The target was a plasmid stabilization protein.

Target sequence: MDIELTNFFKKKAQKLIKKDPSLNSALKKQINLFRSNPFYPSLHLHKLQGKRSEQYAIKIKSDLRALSIKSMDKKDTYIFFDLVTHDEY

Starting minibinder sequence: GSSPESLEDWKRDLDEGLRDSPLEREIERLHGEEVRYAMRIMRAERAAAAAASSGSPSEGAVSPEEYRRLRTNFSKTAKALREAKAKKAAQ

Predicted starting complex, target first:
Amino acid sequence: MDIELTNFFKKKAQKLIKKDPSLNSALKKQINLFRSNPFYPSLHLHKLQGKRSEQYAIKIKSDLRALSIKSMDKKDTYIFFDLVTHDEY
Amino acid sequence: GSSPESLEDWKRDLDEGLRDSPLEREIERLHGEEVRYAMRIMRAERAAAAAASSGSPSEGAVSPEEYRRLRTNFSKTAKALREAKAKKAAQ
């Protein structure tokens, strides 16, 4: 499995890391776990519904979630494109 | 550590995302467009598969013309993104 990060995701991650430096290790850990086994219980992986259908959410820490989609043209690849709080779904 | 490169790549990718240039802004825009087209296409394909199974229309269906337009736009955006990324790598 491969992981791709959009530039928007990277910029948003760095803004959040500036406010909470512990988030850097949490993001790296949770995305690494997802790469190894997306079904690790601590990820709380779920596919979103409605307007966000086809999007997958994993828990990073507290209320923060990372959003991804499966790549259409790259085999076994997920593209992380946003970081949101639960209220922002 | 023997995970394939993910930790070091993670740090480098984040550092690169902080650089501000016209090319980096273009890559960001193209990536966002690609993701949005991909989501619309996948919803349409899922709706078509569900409709075929049930024999009834399914939520999220699009016309054949709209589907072709989405596929064309995705392909153009994906190509532009690959080209922009290649240009960045050559710098």

All structures here were predicted, and all outcomes were computed from their interfaces rather than measured.

Round 1 made the mutation Lys85→Arg in helix 3 of the starting binder, the first template, and the modelled interface deteriorated sharply. The lysine had formed a salt bridge with target Glu4 while lying near the like-charged target Lys74. The variant could not be placed reliably on the target, so why a mutation that kept the charge cost so much was unclear.

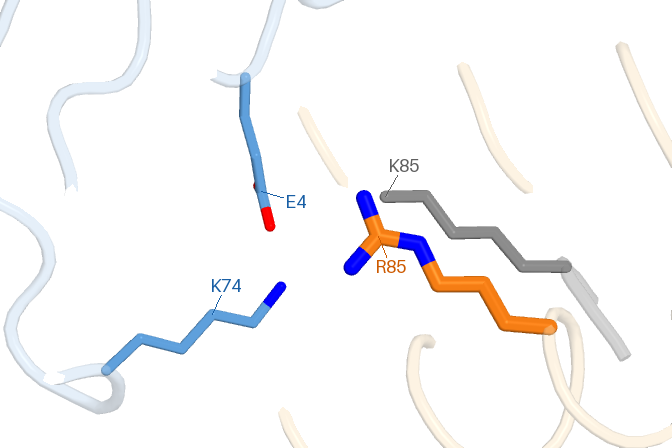
Lys85→Arg beside target Glu4 and Lys74, with the old side chain in gray, the new one in orange and target residues in blue. Throughout, dashed lines are the polar contacts of just the one model drawn; the description keeps to bonds found in a majority of the models.

In round 2, Gly32→Asp in helix 2 ranked far lower than the template. The glycine had made no consistent contact, yet the variant had no dependable binding mode. This position may have lacked room for a larger, charged side chain.

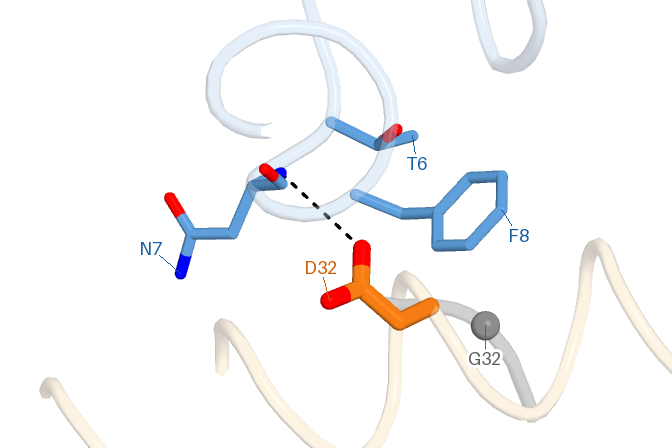
Gly32→Asp with target Thr6, Asn7 and Phe8.

Round 3 tried Glu24→Lys, also in helix 2, which was computed to be unfavorable. The glutamate had hydrogen-bonded to target Asn7. Lysine reverses the charge and its side chain cannot accept a hydrogen bond, which may have mattered, although the variant's placement was too uncertain to tell.

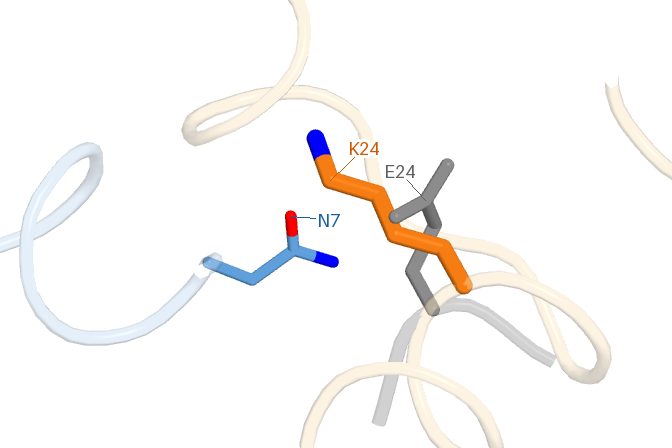
Glu24→Lys next to target Asn7.

With Arg43→Trp in round 4, the modelled interface deteriorated greatly. From helix 2, the arginine had hydrogen-bonded to the target backbone at Lys51 and Ser53, and to the side chain of that serine. The rigid indole of tryptophan has only one donor and probably could not sustain such a network. No trustworthy arrangement of the complex emerged.

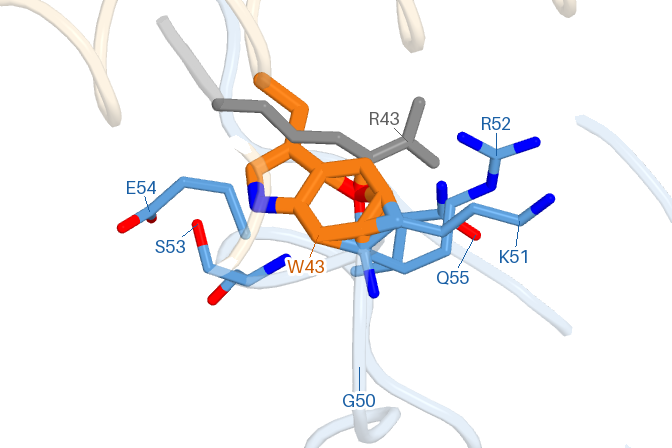
Arg43→Trp alongside the target stretch from Gly50 to Gln55.

Round 5 introduced Val35→Asn in the middle of helix 2, and the design ranked far lower. The valine had rested against target Ile69 and Phe81. Burying an amide on this hydrophobic patch would plausibly strip away its water without supplying new partners, though the prediction left the variant's position unresolved.

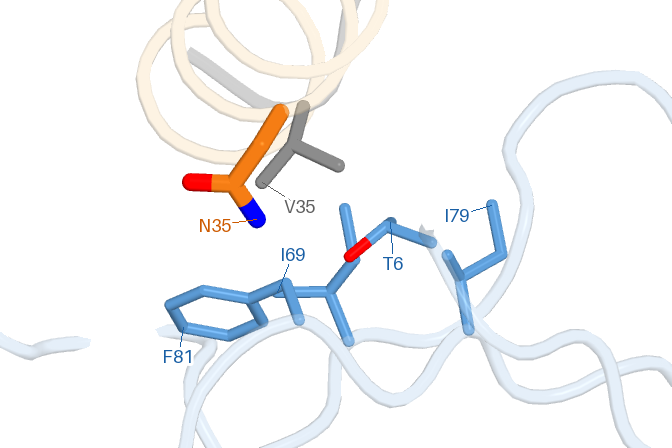
Val35→Asn, superimposed on the earlier design's pose, with target Thr6, Ile69, Ile79 and Phe81.

Ala38→Ser, in round 6, left the modelled interface essentially unchanged. Both side chains lay against target Met72, suggesting that this helix 2 site tolerated a hydroxyl on a small residue. The mutation was not carried forward.

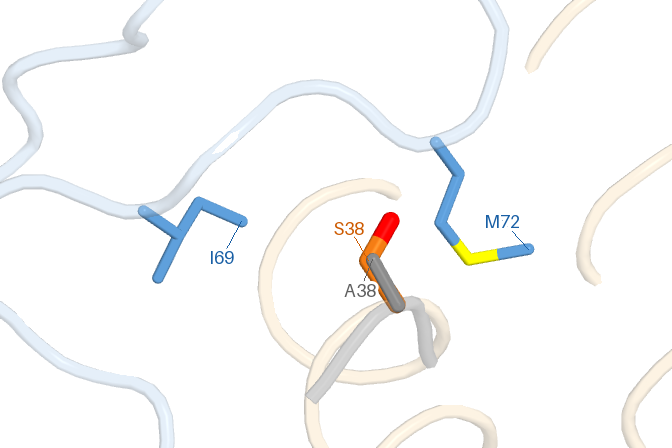
Ala38→Ser with target Ile69 and Met72.

Round 7 combined Ser6→Asp, Glu28→Asp and Arg43→Ala, and ranked lower. In the loop before helix 1, binder Asp6 gained a salt bridge with target Arg35 where serine had had no regular partner. In helix 2, binder Asp28 kept the salt bridge to target Lys11 and added a hydrogen bond to target Asn7, but lost the glutamate's packing against target Phe8 and Lys11. Binder Ala43 only grazed target Ser53 and Glu54. Losing the arginine's hydrogen bonds was a plausible cause, consistent with round 4, but no mutation was isolated.

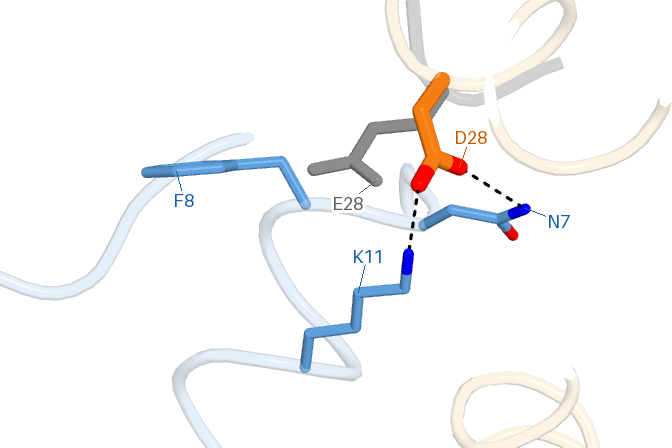
Glu28→Asp with target Asn7, Phe8 and Lys11.

In round 8, Leu14→Arg, Glu24→Val and Glu28→Asp together were computed to be unfavorable. Binder Leu14, in helix 1, had leaned on target Lys10 and Gln14, while both glutamates had contacted target Asn7. Adding a positive charge and removing a negative one may have suited this lysine-rich target helix poorly, but the variant's own contacts could not be established.

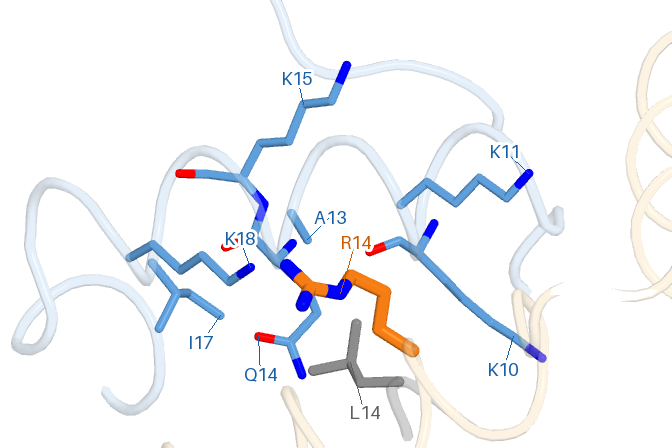
Leu14→Arg, overlaid on the earlier design's pose, with target residues including Lys10, Lys11, Gln14 and Ile17.

Trp10→Val, Glu28→Leu and Ile41→Leu made up round 9, in which the modelled interface deteriorated severely. Binder Trp10 had reached from helix 1 across target Leu5, Leu27, Lys28 and Ile31 and hydrogen-bonded to target Asn24. Binder Glu28 had paired with target Lys11, and binder Ile41 in helix 2 had touched target Met72. Valine was probably too small to cover the tryptophan's patch, but with three mutations and no credible placement, the blame could not be divided.

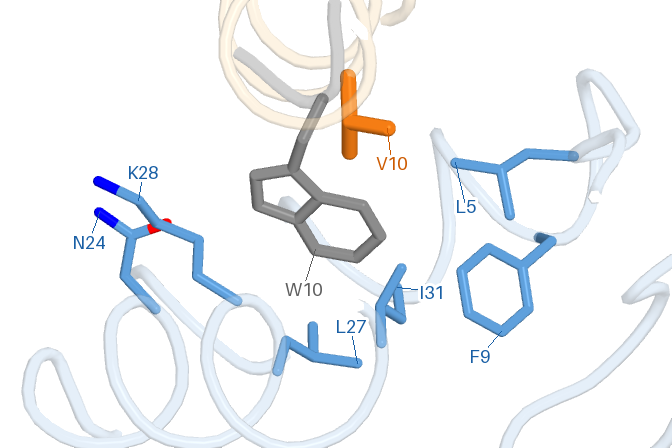
Trp10→Val among target Leu5, Phe9, Asn24, Leu27, Lys28 and Ile31.

Round 10 tested Ser6→Asn, which ranked about level with the template. Neither small polar residue held a lasting contact from this loop position, so the exchange presumably had little to act on. The starting design remained the template.

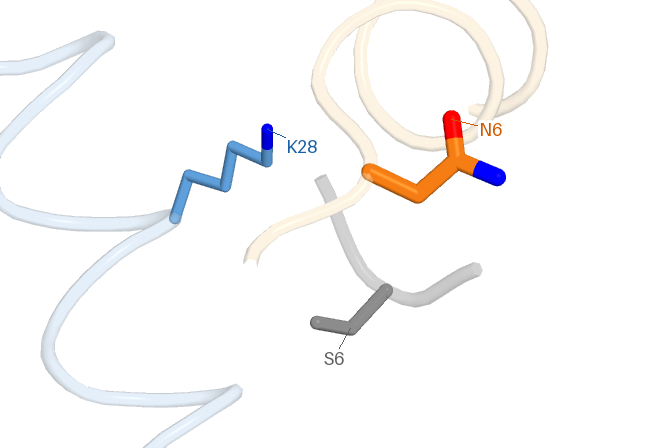
Ser6→Asn with target Lys28, the old binder superimposed on the new pose.

Round 11 combined Leu18→Phe, Glu28→Asn and Ala78→Val, and the modelled interface improved. In the loop after helix 1, the leucine had met only target Gln14, whereas the broader phenylalanine also covered target Lys10 and Lys11, whose long aliphatic stems can support a ring. Binder Asn28 gave up the salt bridge to target Lys11 and some packing, but stayed against target Asn7 and hydrogen-bonded to it. In helix 3, binder Val78 pressed against target Asp73, which alanine had scarcely reached.

Elsewhere, binder Lys11 came to rest on target Lys28 and binder Leu14 traded target Lys10 for Ile17, while binder Trp10 lost its hydrogen bond and binder Phe74 left target Asp73. Fuller packing may have outweighed the losses, though no single mutation could be credited. All three entered the template.

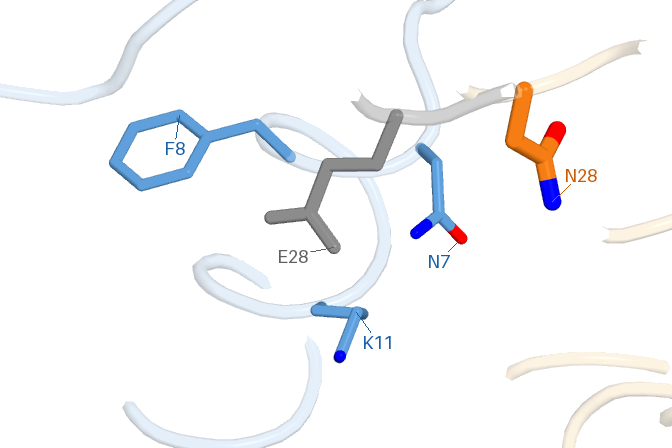
Glu28→Asn with target Asn7, Phe8 and Lys11.

In round 12, Glu34→Tyr in helix 2 was computed to be favorable. The glutamate had sat close to another negative charge, target Glu4. Tyrosine instead lay against target Ile69, Asp73 and Ile79, and hydrogen-bonded to target Ser71, Asp73 and the backbone of Met72. A ring tipped with a hydroxyl seemed well matched to this spot, where hydrophobic strand residues adjoined a polar loop. This variant became the template.

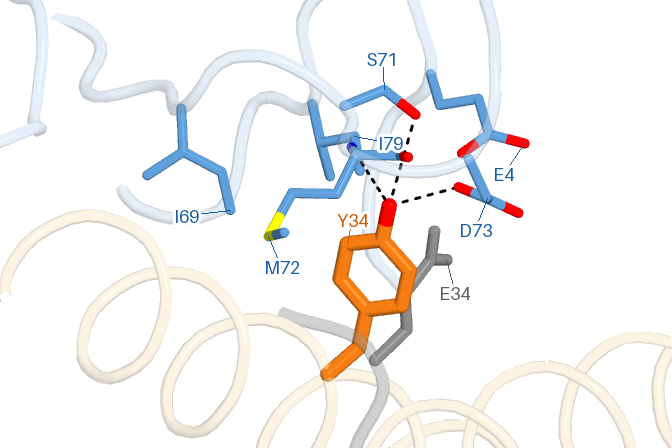
Glu34→Tyr among target Glu4, Ile69, Ser71, Met72, Asp73 and Ile79.

Round 13 placed Ile27→Glu in helix 2, and the design ranked far lower. Both residues merely brushed target Asn7, so the local contacts did not explain the drop. Farther along the helix, binder Arg43 lost its hydrogen bonds to target Ser53, hinting at an indirect effect on the binder's fold or seating.

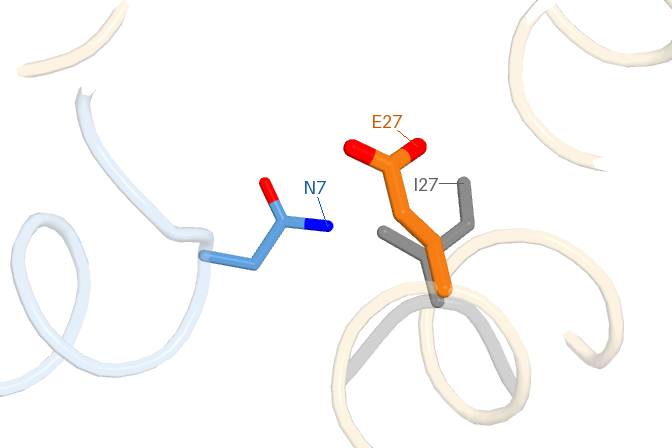
Ile27→Glu near target Asn7.

After Leu14→His in round 14, the modelled interface deteriorated. In this template the leucine had only light contact with target Ala13, Gln14, Asn24 and Lys28. Histidine settled against target Lys10, and binder Ser6 picked up contacts with target Pro21 and Asn24, but binder Trp10 came away from target Leu5, Lys28 and Ile31. Helix 1 appeared to have shifted at the expense of its hydrophobic anchor.

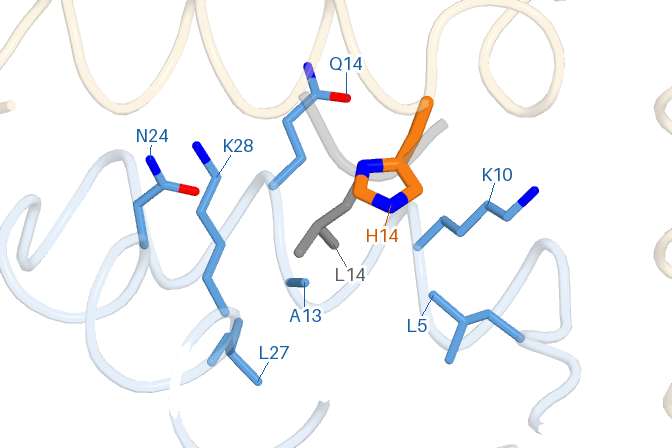
Leu14→His with target residues including Lys10, Ala13, Gln14, Asn24 and Lys28.

His31→Asn, the helix 2 mutation of round 15, ranked lower than the template. Asparagine preserved the packing against target Thr6 but not the histidine's hydrogen bond to the backbone of target Asn7, perhaps for lack of reach. Binder Arg43 again lost its bonds to target Ser53, and a new one from binder Arg46 to that serine apparently did not compensate.

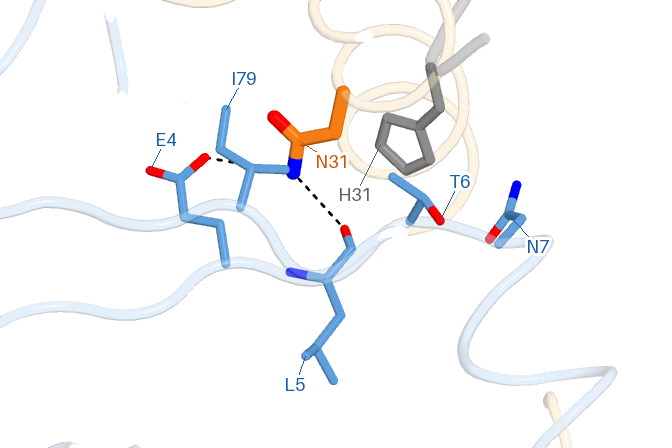
His31→Asn with target Glu4, Leu5, Thr6, Asn7 and Ile79.

Round 16 tried Val78→Arg in helix 3, which was computed to be unfavorable. The arginine kept the valine's packing against target Asp73 and added a salt bridge to it, but binder Arg82 lost its own bridge to the same aspartate. The new pair thus seemed only to replace an existing one, while crowding two positive charges a helical turn apart.

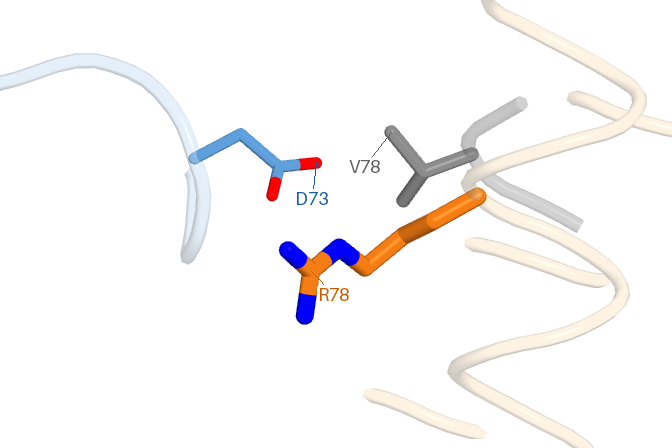
Val78→Arg beside target Asp73.

With Tyr34→Met in round 17, the modelled interface deteriorated steeply. Methionine made only glancing contact with target Glu4, Asp73 and Ile79, and reproduced none of the tyrosine's hydrogen bonds. Binder His31 gained contacts with target Glu4, but binder Glu24 and Asn28 lost hydrogen bonds to target Asn7 and Phe8, respectively. Since methionine is also uncharged, the gain in round 12 probably depended on the tyrosine's ring and hydroxyl, beyond any relief of repulsion.

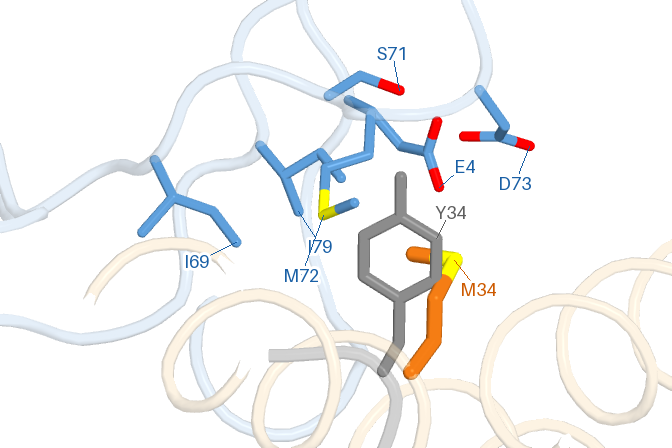
Tyr34→Met among target Glu4, Ile69, Ser71, Met72, Asp73 and Ile79.

Round 18 brought together Glu8→Asp, Phe18→Arg and Phe74→Arg, and ranked far lower. Binder Glu8 in helix 1 had had no persistent partner on the target. Binder Phe18 had covered target Lys10, Lys11 and Gln14, and binder Phe74 in helix 3 had lain on target Met72. Arginines facing lysines and a hydrophobic methionine were likely poor substitutes for the rings, although the variant's placement was uncertain and the effects could not be separated.

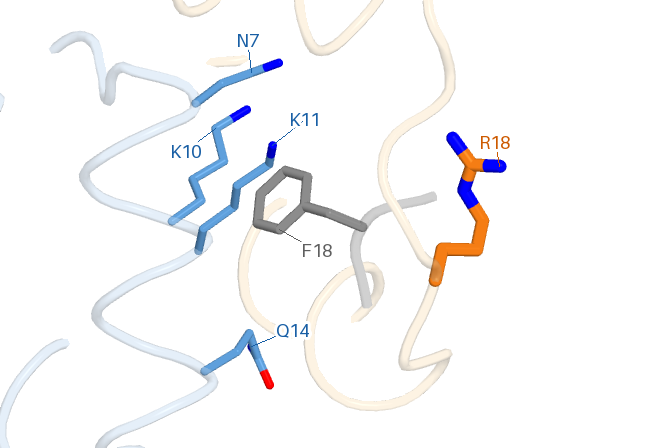
Phe18→Arg, laid over the earlier design's pose, with target Asn7, Lys10, Lys11 and Gln14.

In round 19, Met39→Leu in helix 2 ranked higher. Leucine retained the methionine's contacts with target Gln55 and Ile69 and added one with target Glu54. Its branched, less flexible side chain may have fitted this edge of the hydrophobic patch more snugly. The mutation was kept.

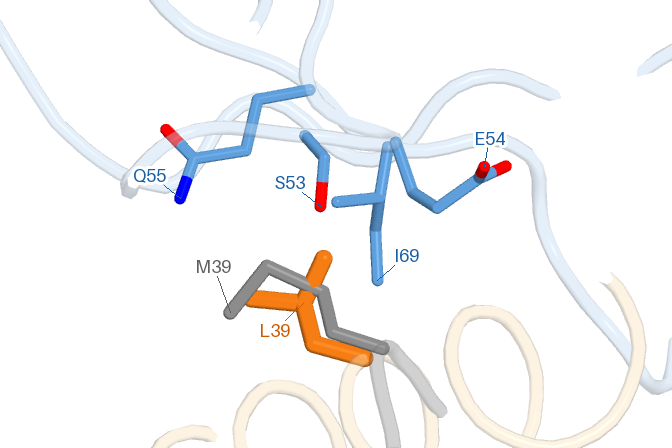
Met39→Leu with target Ser53, Glu54, Gln55 and Ile69.

The best design overall came from round 19 and carried Leu18→Phe, Glu28→Asn, Glu34→Tyr, Met39→Leu and Ala78→Val. It ranked far higher than the starting binder, and its interface was predicted with confidence.

Final sequence: GSSPESLEDWKRDLDEGFRDSPLEREINRLHGEYVRYALRIMRAERAAAAAASSGSPSEGAVSPEEYRRLRTNFSKTVKALREAKAKKAAQ

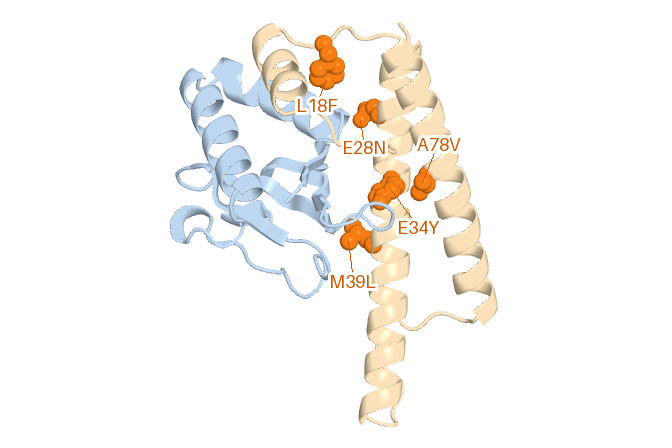
The whole final complex, with the target in pale blue, the binder in pale orange and the side chains that differ from the start as orange spheres.

The predictions favored a binder whose helix 2 covered the hydrophobic surface formed by target Ile69, Met72, Ile79 and Phe81. On the binder, that meant a tyrosine at 34 to combine packing with hydrogen bonds, aliphatic residues at 35 and 39, and a small residue at 38, with Ile41, Met42 and Phe74 gathered around target Met72. Polar contacts flanked this core: binder Arg43 donated hydrogen bonds to the target loop at Lys51 and Ser53, while binder Glu24, Asn28 and His31 engaged target Thr6 to Phe8. Binder Trp10 supplied a large aromatic for a second patch around target Leu5 and Ile31. Binder Phe18 against the target's lysines and binder Val78 against target Asp73 were favored as a set with binder Asn28, and binder Arg82 and Lys85 paired with target Asp73 and Glu4.

The predictions disfavored binder variants with added positive charge near the target's lysine-rich helix, a polar amide at 35, or replacements that gave up the hydrogen bonds at 31, 34 or 43. They also went against arginine at 78, despite its new salt bridge, and at 85, despite the conserved charge. They favored retaining binder Leu14, Ile27 and Gly32, even though these made little direct contact with the target.